Researcher: How does a nanobody grip a site where an exposed strand offers backbone hydrogen bonds, while the neighbouring helix mixes greasy side chains with charged ones? The target is small ribosomal subunit protein eS24 from Nitrososphaerota.

Target sequence: MNIEVKRDWMNKLLNRRELDLIISYESSTPRRDDVRKLIAEKYGVEVERVIVEKLESMFGTLKAKAHVHIYDTVEDAKRIERRHILRRHGLLEEVGKAG

Starting nanobody: QVQLVESGGGLVQAGGSLRLSCAASGLISSIYDMAWFRRAPGKEREFVAAISWRVSITYYADSVKGRFTISRDHAKNTVSLQMNSLRPEDTAVYYCAASNRRPEGPAKEPEDYDYWGQGTRVTVSA

The two are predicted to dock like this:
Amino acid sequence: MNIEVKRDWMNKLLNRRELDLIISYESSTPRRDDVRKLIAEKYGVEVERVIVEKLESMFGTLKAKAHVHIYDTVEDAKRIERRHILRRHGLLEEVGKAG
Amino acid sequence: QVQLVESGGGLVQAGGSLRLSCAASGLISSIYDMAWFRRAPGKEREFVAAISWRVSITYYADSVKGRFTISRDHAKNTVSLQMNSLRPEDTAVYYCAASNRRPEGPAKEPEDYDYWGQGTRVTVSA
């Protein structure tokens, strides 16, 4: 699996880094967790700070598009991301304490 | 210490192709990123392409996207730059670079790199 970073910019309104990726693979489509771990390794951040907001295969190719958010803290991610995105990332653990 | 040796430069006509190679030796396990930079006569060193050594993540300068491809070979400890559809503007000395530090973002600046090769000359004639 190879990841090309097409765009990398700071979203000042949401205080997060935004990545647009093209992913090339040879056999099986990339899993969200695999992309998440590679990006965390590259950027030197905890995996929990990396959110794969979109991961879509490109029909008729061995490529996928992804959009990724990197937050300063996991608490920022929990505050800003939609609940279903957080669920896919295993980050819905704090709801009971706040309530 | 890391040592870098470039090869594959030469003279080619516009529209042609060249493949550059960079062999790394020494403390290779310390490398995080490898890149190609170039310097045209009378100009500053400019970023061309980078690849993360431990994971396959690539970056390209806008001026080379779609024409150049960076790749790595862990078995041979090499990084290659396949250059297609060459233009006279691509004429430069091409330098291989490596970093032993984890960057906080795209490693596109010369200051992000700790080790440099001596360069290989590419000349693209009109």

Modeller: Every structure and outcome here is computed, with binding judged from predicted interfaces rather than measured. Numbering runs sequentially along each chain, without an antibody scheme. Initially, the binder's CDR2 pairs with the target strand at Ile3 and Val5, while CDR1 and CDR2 meet the target helix at Lys42. CDR3 reaches target Asp8, Arg17, Glu41 and Gly44.

Researcher: What happens with binder Asp33 to Gly and Ser56 to Gly?

Modeller: The variant ranks far lower, so the start remains the baseline. Asp33 in CDR1 loses the carboxylate that pairs with target Lys42, and Ser56 in CDR2 loses its side chain beside target Asn2. No reliable pose emerges to show the new contacts.

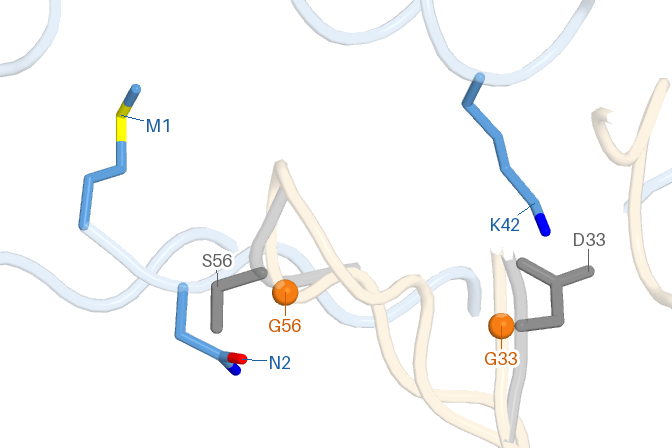
Ser56 to Gly and Asp33 to Gly are overlaid on the baseline pose, with old side chains gray, new ones orange, and target Met1, Asn2 and Lys42 blue. Only one of the repeated predictions is pictured each time, with dashes for its possible hydrogen bonds; the description keeps to bonds found in a majority of the models.

Researcher: And Ser52 to Glu with Arg54 to Lys, both in CDR2?

Modeller: That pair is predicted to be very harmful. In the baseline, Ser52 hydrogen-bonds to target Lys42, and Arg54 grazes target Glu41. Glutamate could attract lysine but may be too long for this spot, although the variant's placement is uncertain.

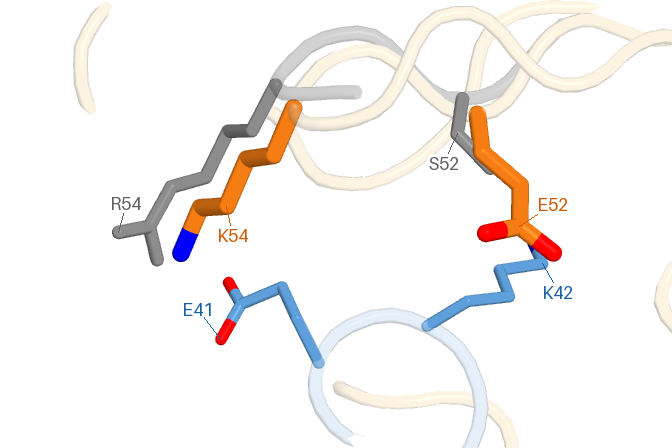
Ser52 to Glu and Arg54 to Lys are overlaid on the baseline pose near target Glu41 and Lys42.

Researcher: In CDR3, what about Arg101 to Glu and Glu104 to Phe?

Modeller: They are expected to hurt badly. Arg101 has no stable target partner, while Glu104 has a backbone hydrogen bond with target Arg17. Removing an acid near that arginine could matter, as could reversing a loop charge, but there is no dependable pose to consult.

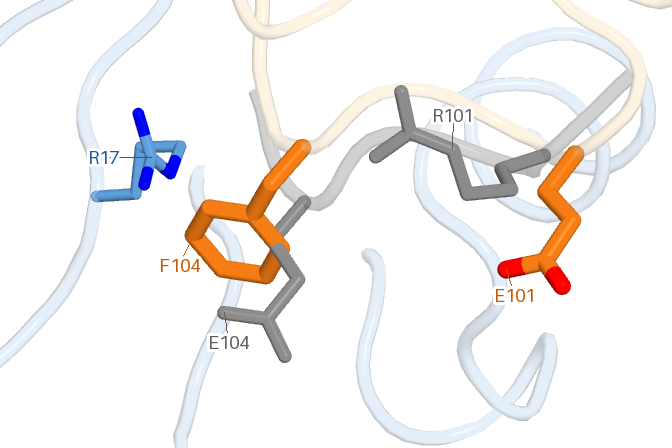
Glu104 to Phe and Arg101 to Glu are overlaid on the baseline pose, with target Arg17.

Researcher: How about Ser52 to Arg with Arg102 to Asn?

Modeller: Binding is predicted to weaken sharply, with no clear docking. Asparagine cannot reproduce the salt bridge from CDR3's Arg102 to target Glu41, and Arg52 would bring bulk and positive charge toward target Lys42. Either could be costly.

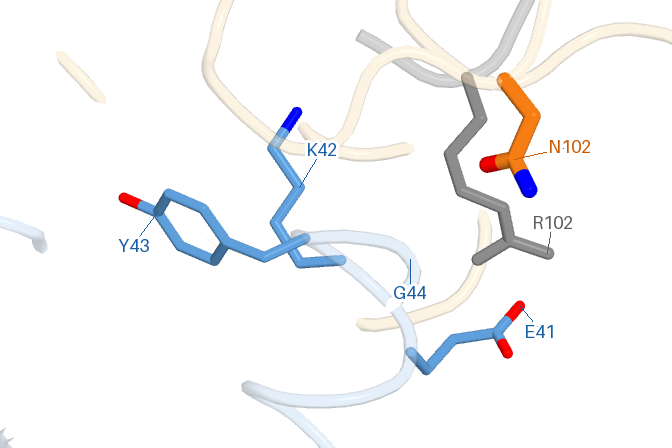
Arg102 to Asn is overlaid on the baseline pose near target Glu41, Lys42, Tyr43 and Gly44.

Researcher: What do Tyr32 to Arg and Ser56 to Gly do?

Modeller: They are predicted to be harmless, ranking about level, and the baseline stays. Position 32 in CDR1 has no consistent target contact either way. Gly56 gives up serine's contacts with target Asn2 and its backbone bond to target Ile3. Elsewhere, binder Arg102 loses its bonds to target Glu41, while binder Ser52 settles against target Lys42. Since Gly56 is tolerated here, Asp33 to Gly is the likelier culprit in the first trial.

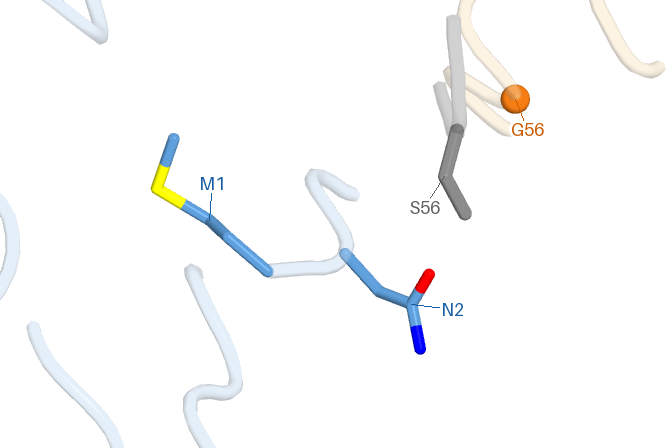
Ser56 to Gly is shown beside target Met1 and Asn2.

Researcher: And Ser56 to Gly with Pro106 to Ile?

Modeller: This ranks far higher, and both edits enter the baseline. Where CDR3's Pro106 rests against target Asp8, isoleucine also reaches target Val5. Gly56 again only brushes target Ile3, and binder Tyr59 loses its contacts with target Lys42 and Tyr43. Extra hydrophobic burial at Val5 is a plausible explanation, though Ile106 is not tested alone.

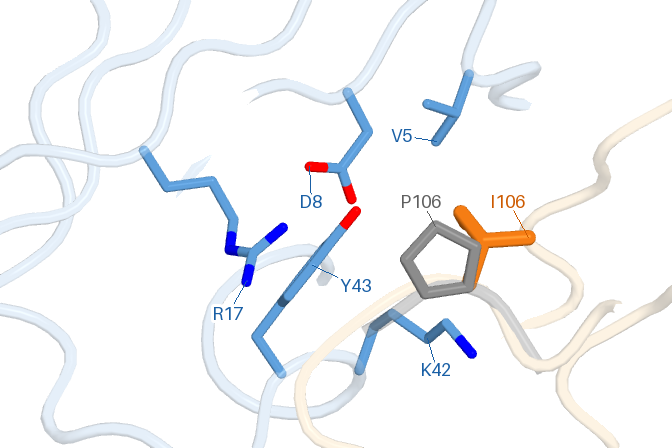
Pro106 to Ile is shown with target Val5, Asp8, Arg17, Lys42 and Tyr43.

Researcher: What about Asp33 to Gly with Val55 to Leu?

Modeller: The pair is expected to hurt greatly and is not kept. Gly33 again removes the charged partner of target Lys42. Val55 in CDR2 fits against target Leu38, Glu41 and Lys42, where a longer leucine might crowd the helix, but the variant has no trustworthy pose.

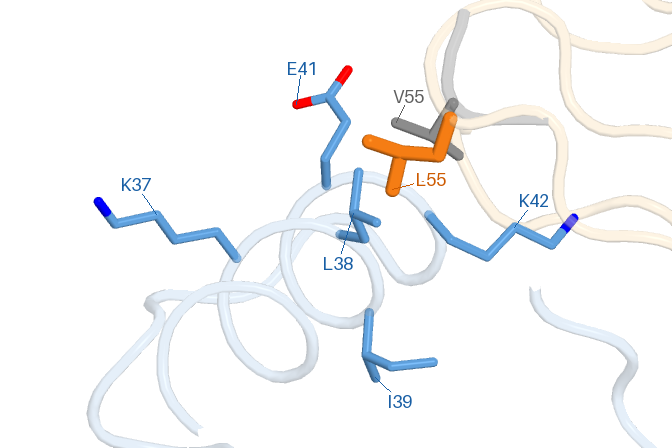
Val55 to Leu is overlaid on the baseline pose near target Leu38, Glu41 and Lys42.

Researcher: How do Ile106 to Glu and Glu111 to Ser fare?

Modeller: They rank lower, so the baseline holds. Glu106 still touches target Asp8 but loses target Val5, while CDR3 position 111 has no lasting contact before or after. Trading a hydrophobic contact for an acid beside another acid probably explains the drop.

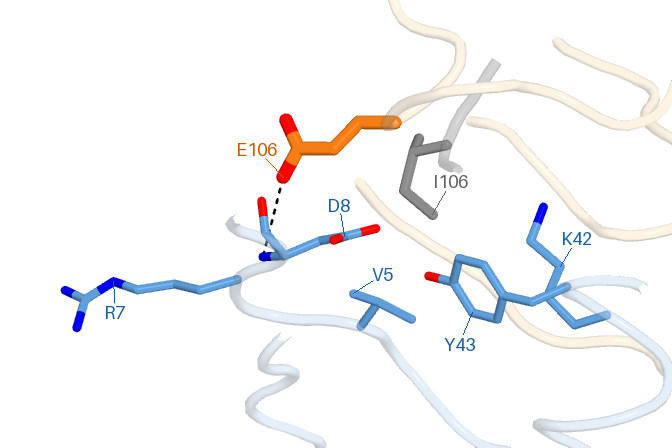
Ile106 to Glu is shown with target Val5, Arg7 and Asp8.

Researcher: And Val55 to Leu with Gly105 to Ile?

Modeller: These are predicted to weaken binding greatly, leaving the pose unresolved. Gly105 in CDR3 skims target Asp8, Arg17, Lys42 and Tyr43, so a branched side chain may not fit. Leu55 is also suspect, having appeared in another steep drop.

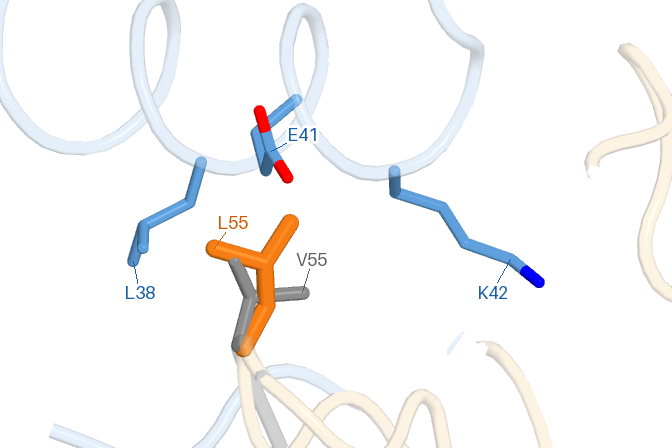
Val55 to Leu is overlaid on the baseline pose beside target Leu38, Glu41 and Lys42.

Researcher: In CDR2, what about Ile57 to Pro and Tyr59 to Ile?

Modeller: That variant ranks far below the baseline. Ile57 nestles among target Ile3, Leu38, Ile39 and Lys42, and Tyr59 lies against target Val5. The new contacts cannot be placed, but proline could both underfill that hydrophobic patch and distort the pairing strand.

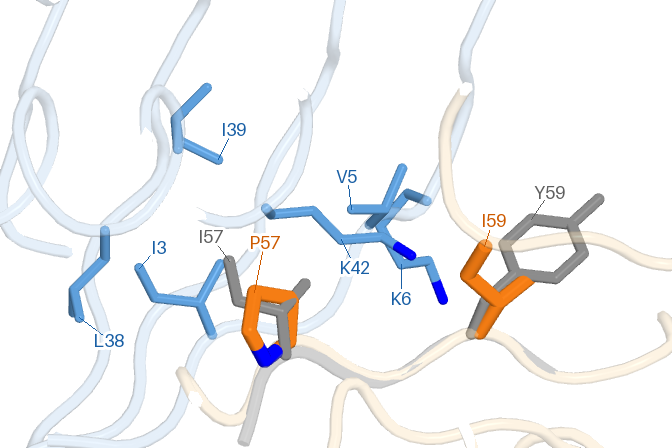
Ile57 to Pro and Tyr59 to Ile are overlaid on the baseline pose near target Ile3, Val5, Leu38, Ile39 and Lys42.

Researcher: What comes of Met34 to Ile and Asn100 to Arg?

Modeller: Together they are predicted to be helpful, and both are carried forward. Neither position 34 in CDR1 nor position 100 in CDR3 steadily touches the target, before or after. Binder Arg102 gains packing against target Tyr43, perhaps through altered loop shape, but direct contacts do not explain the result.

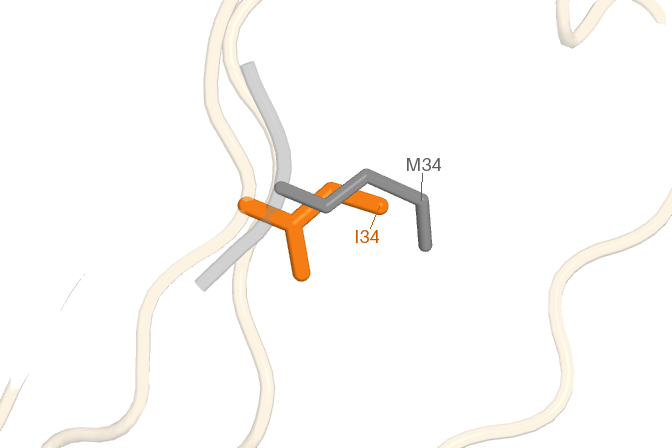
Met34 to Ile is shown, with no target residue close enough to draw.

Researcher: And Ile57 to Thr with Arg102 to Val?

Modeller: They are predicted to be very harmful and are not adopted. Threonine would put a hydroxyl into the hydrophobic patch around target Ile3, Leu38 and Ile39. Valine may fall short of target Tyr43 and Gly44, which Arg102 reaches. Without a settled pose, both remain inferences.

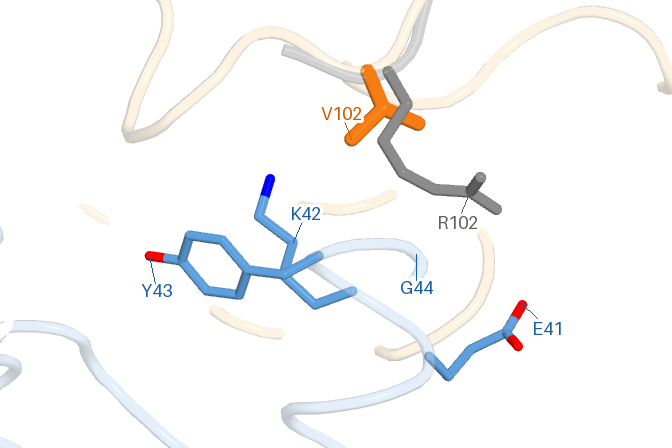
Arg102 to Val is overlaid on the baseline pose near target Glu41, Lys42, Tyr43 and Gly44.

Researcher: How about Asp33 to Glu and Ile106 to Leu?

Modeller: This pair is predicted to strengthen binding and joins the baseline. Glu33 keeps the salt bridge to target Lys42, and Leu106 still covers target Val5 and Asp8, although binder Tyr59 slips off Val5. The same chemistry may fit better in these shapes, but the contacts do not show which edit helps.

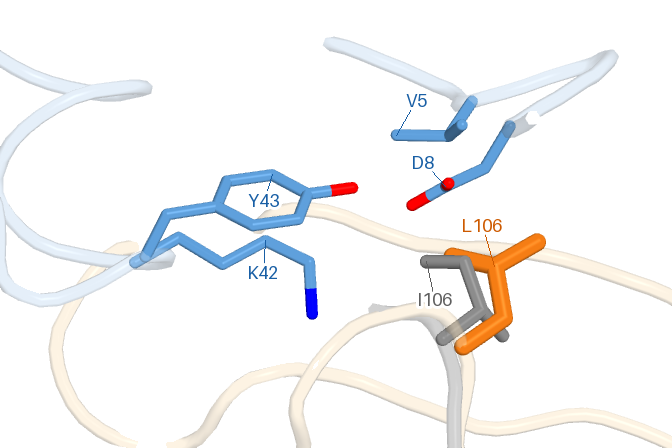
Ile106 to Leu is shown with target Val5, Asp8, Lys42 and Tyr43.

Researcher: What about Gly56 to Glu with Gly105 to Ala?

Modeller: It ranks far lower, so both glycines stay. Glu56 gains packing and backbone hydrogen bonding with target Asn2, plus backbone pairing with target Ile3. Ala105 still brushes target Asp8 and Arg17, but no longer Lys42 or Tyr43. Perhaps even a methyl group displaces CDR3, though the edits are not separated. Added contacts evidently do not guarantee a higher rank.

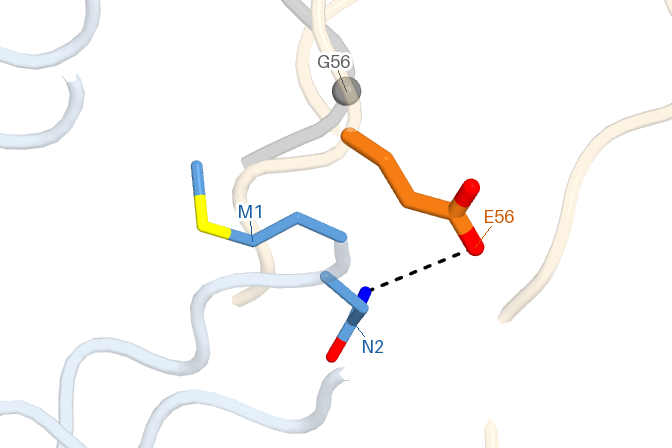
Gly56 to Glu is shown beside target Met1 and Asn2.

Researcher: And Ile57 to Arg with Glu104 to Asp?

Modeller: These are expected to hurt severely, and no convincing complex forms. Arg57 would push a charge into isoleucine's hydrophobic seat between strand and helix. Glu104 only grazes target Arg17 and Tyr43, so shortening it seems the milder change.

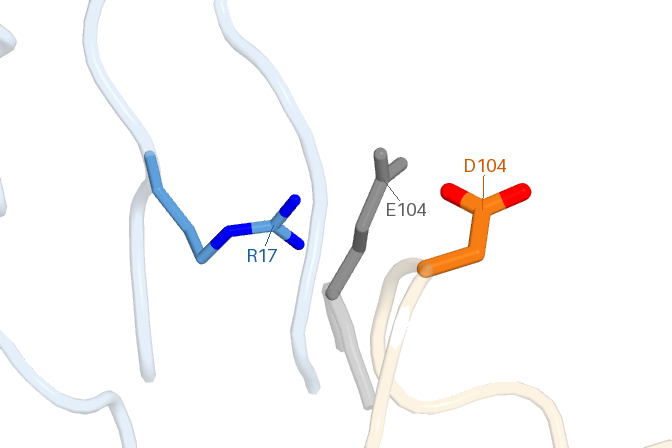
Glu104 to Asp is overlaid on the baseline pose near target Arg17.

Researcher: What happens with Arg54 to Asn and Gly105 to Ile?

Modeller: Predicted binding weakens greatly, and the baseline stands. Arg54 has only a glancing contact with target Glu41, whereas Ile105 would add bulk near target Asp8, Arg17 and Tyr43. The pose is uncertain, but crowding would fit every trial that replaces Gly105.

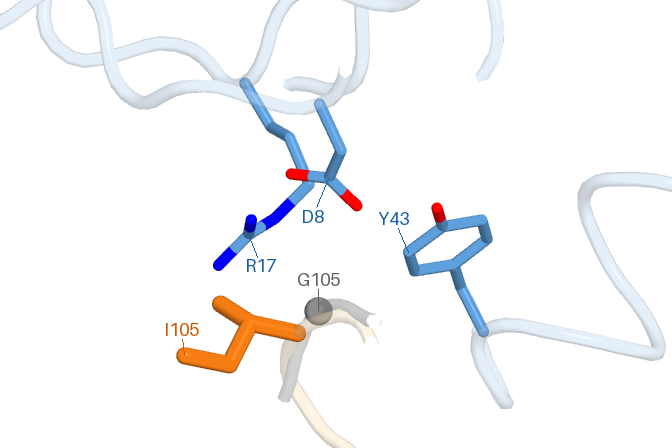
Gly105 to Ile is overlaid on the baseline pose near target Asp8, Arg17 and Tyr43.

Researcher: Which design ranks highest overall?

Modeller: The one carrying Asp33 to Glu, Met34 to Ile, Ser56 to Gly, Asn100 to Arg and Pro106 to Leu, which ranks far above the start and has a confidently predicted interface.

Its sequence: QVQLVESGGGLVQAGGSLRLSCAASGLISSIYEIAWFRRAPGKEREFVAAISWRVGITYYADSVKGRFTISRDHAKNTVSLQMNSLRPEDTAVYYCAASRRRPEGLAKEPEDYDYWGQGTRVTVSA

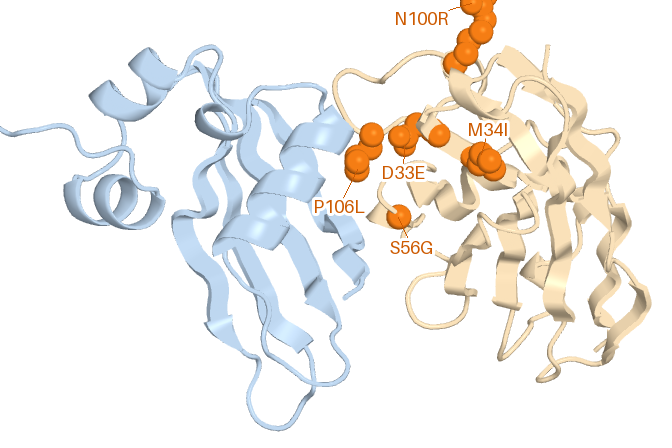
The whole complex is shown with the target pale blue, the binder pale orange and side chains that differ from the start as orange spheres.

Researcher: So what does this target want from a binder?

Modeller: The predictions favor strand pairing flanked by hydrophobic packing. Binder Thr58 bonds to the backbone of target Ile3 and Val5, with binder Tyr60 against target Glu4. Binder Val55 and Ile57 cover the helix around target Leu38, and leucine or isoleucine at binder position 106 reaches target Val5.

They also favor polar partners for the helix: an acid at binder position 33 and a small serine at 52 for target Lys42, and binder Arg102 for target Glu41, with its long side chain against Tyr43 and Gly44.

Because the edits come in pairs, the cautions are inferences. On the binder, the predictions argue against removing the charges at 33 and 102, enlarging 52, 55 or Gly105, placing proline or polar side chains at 57, and putting an acid at 106.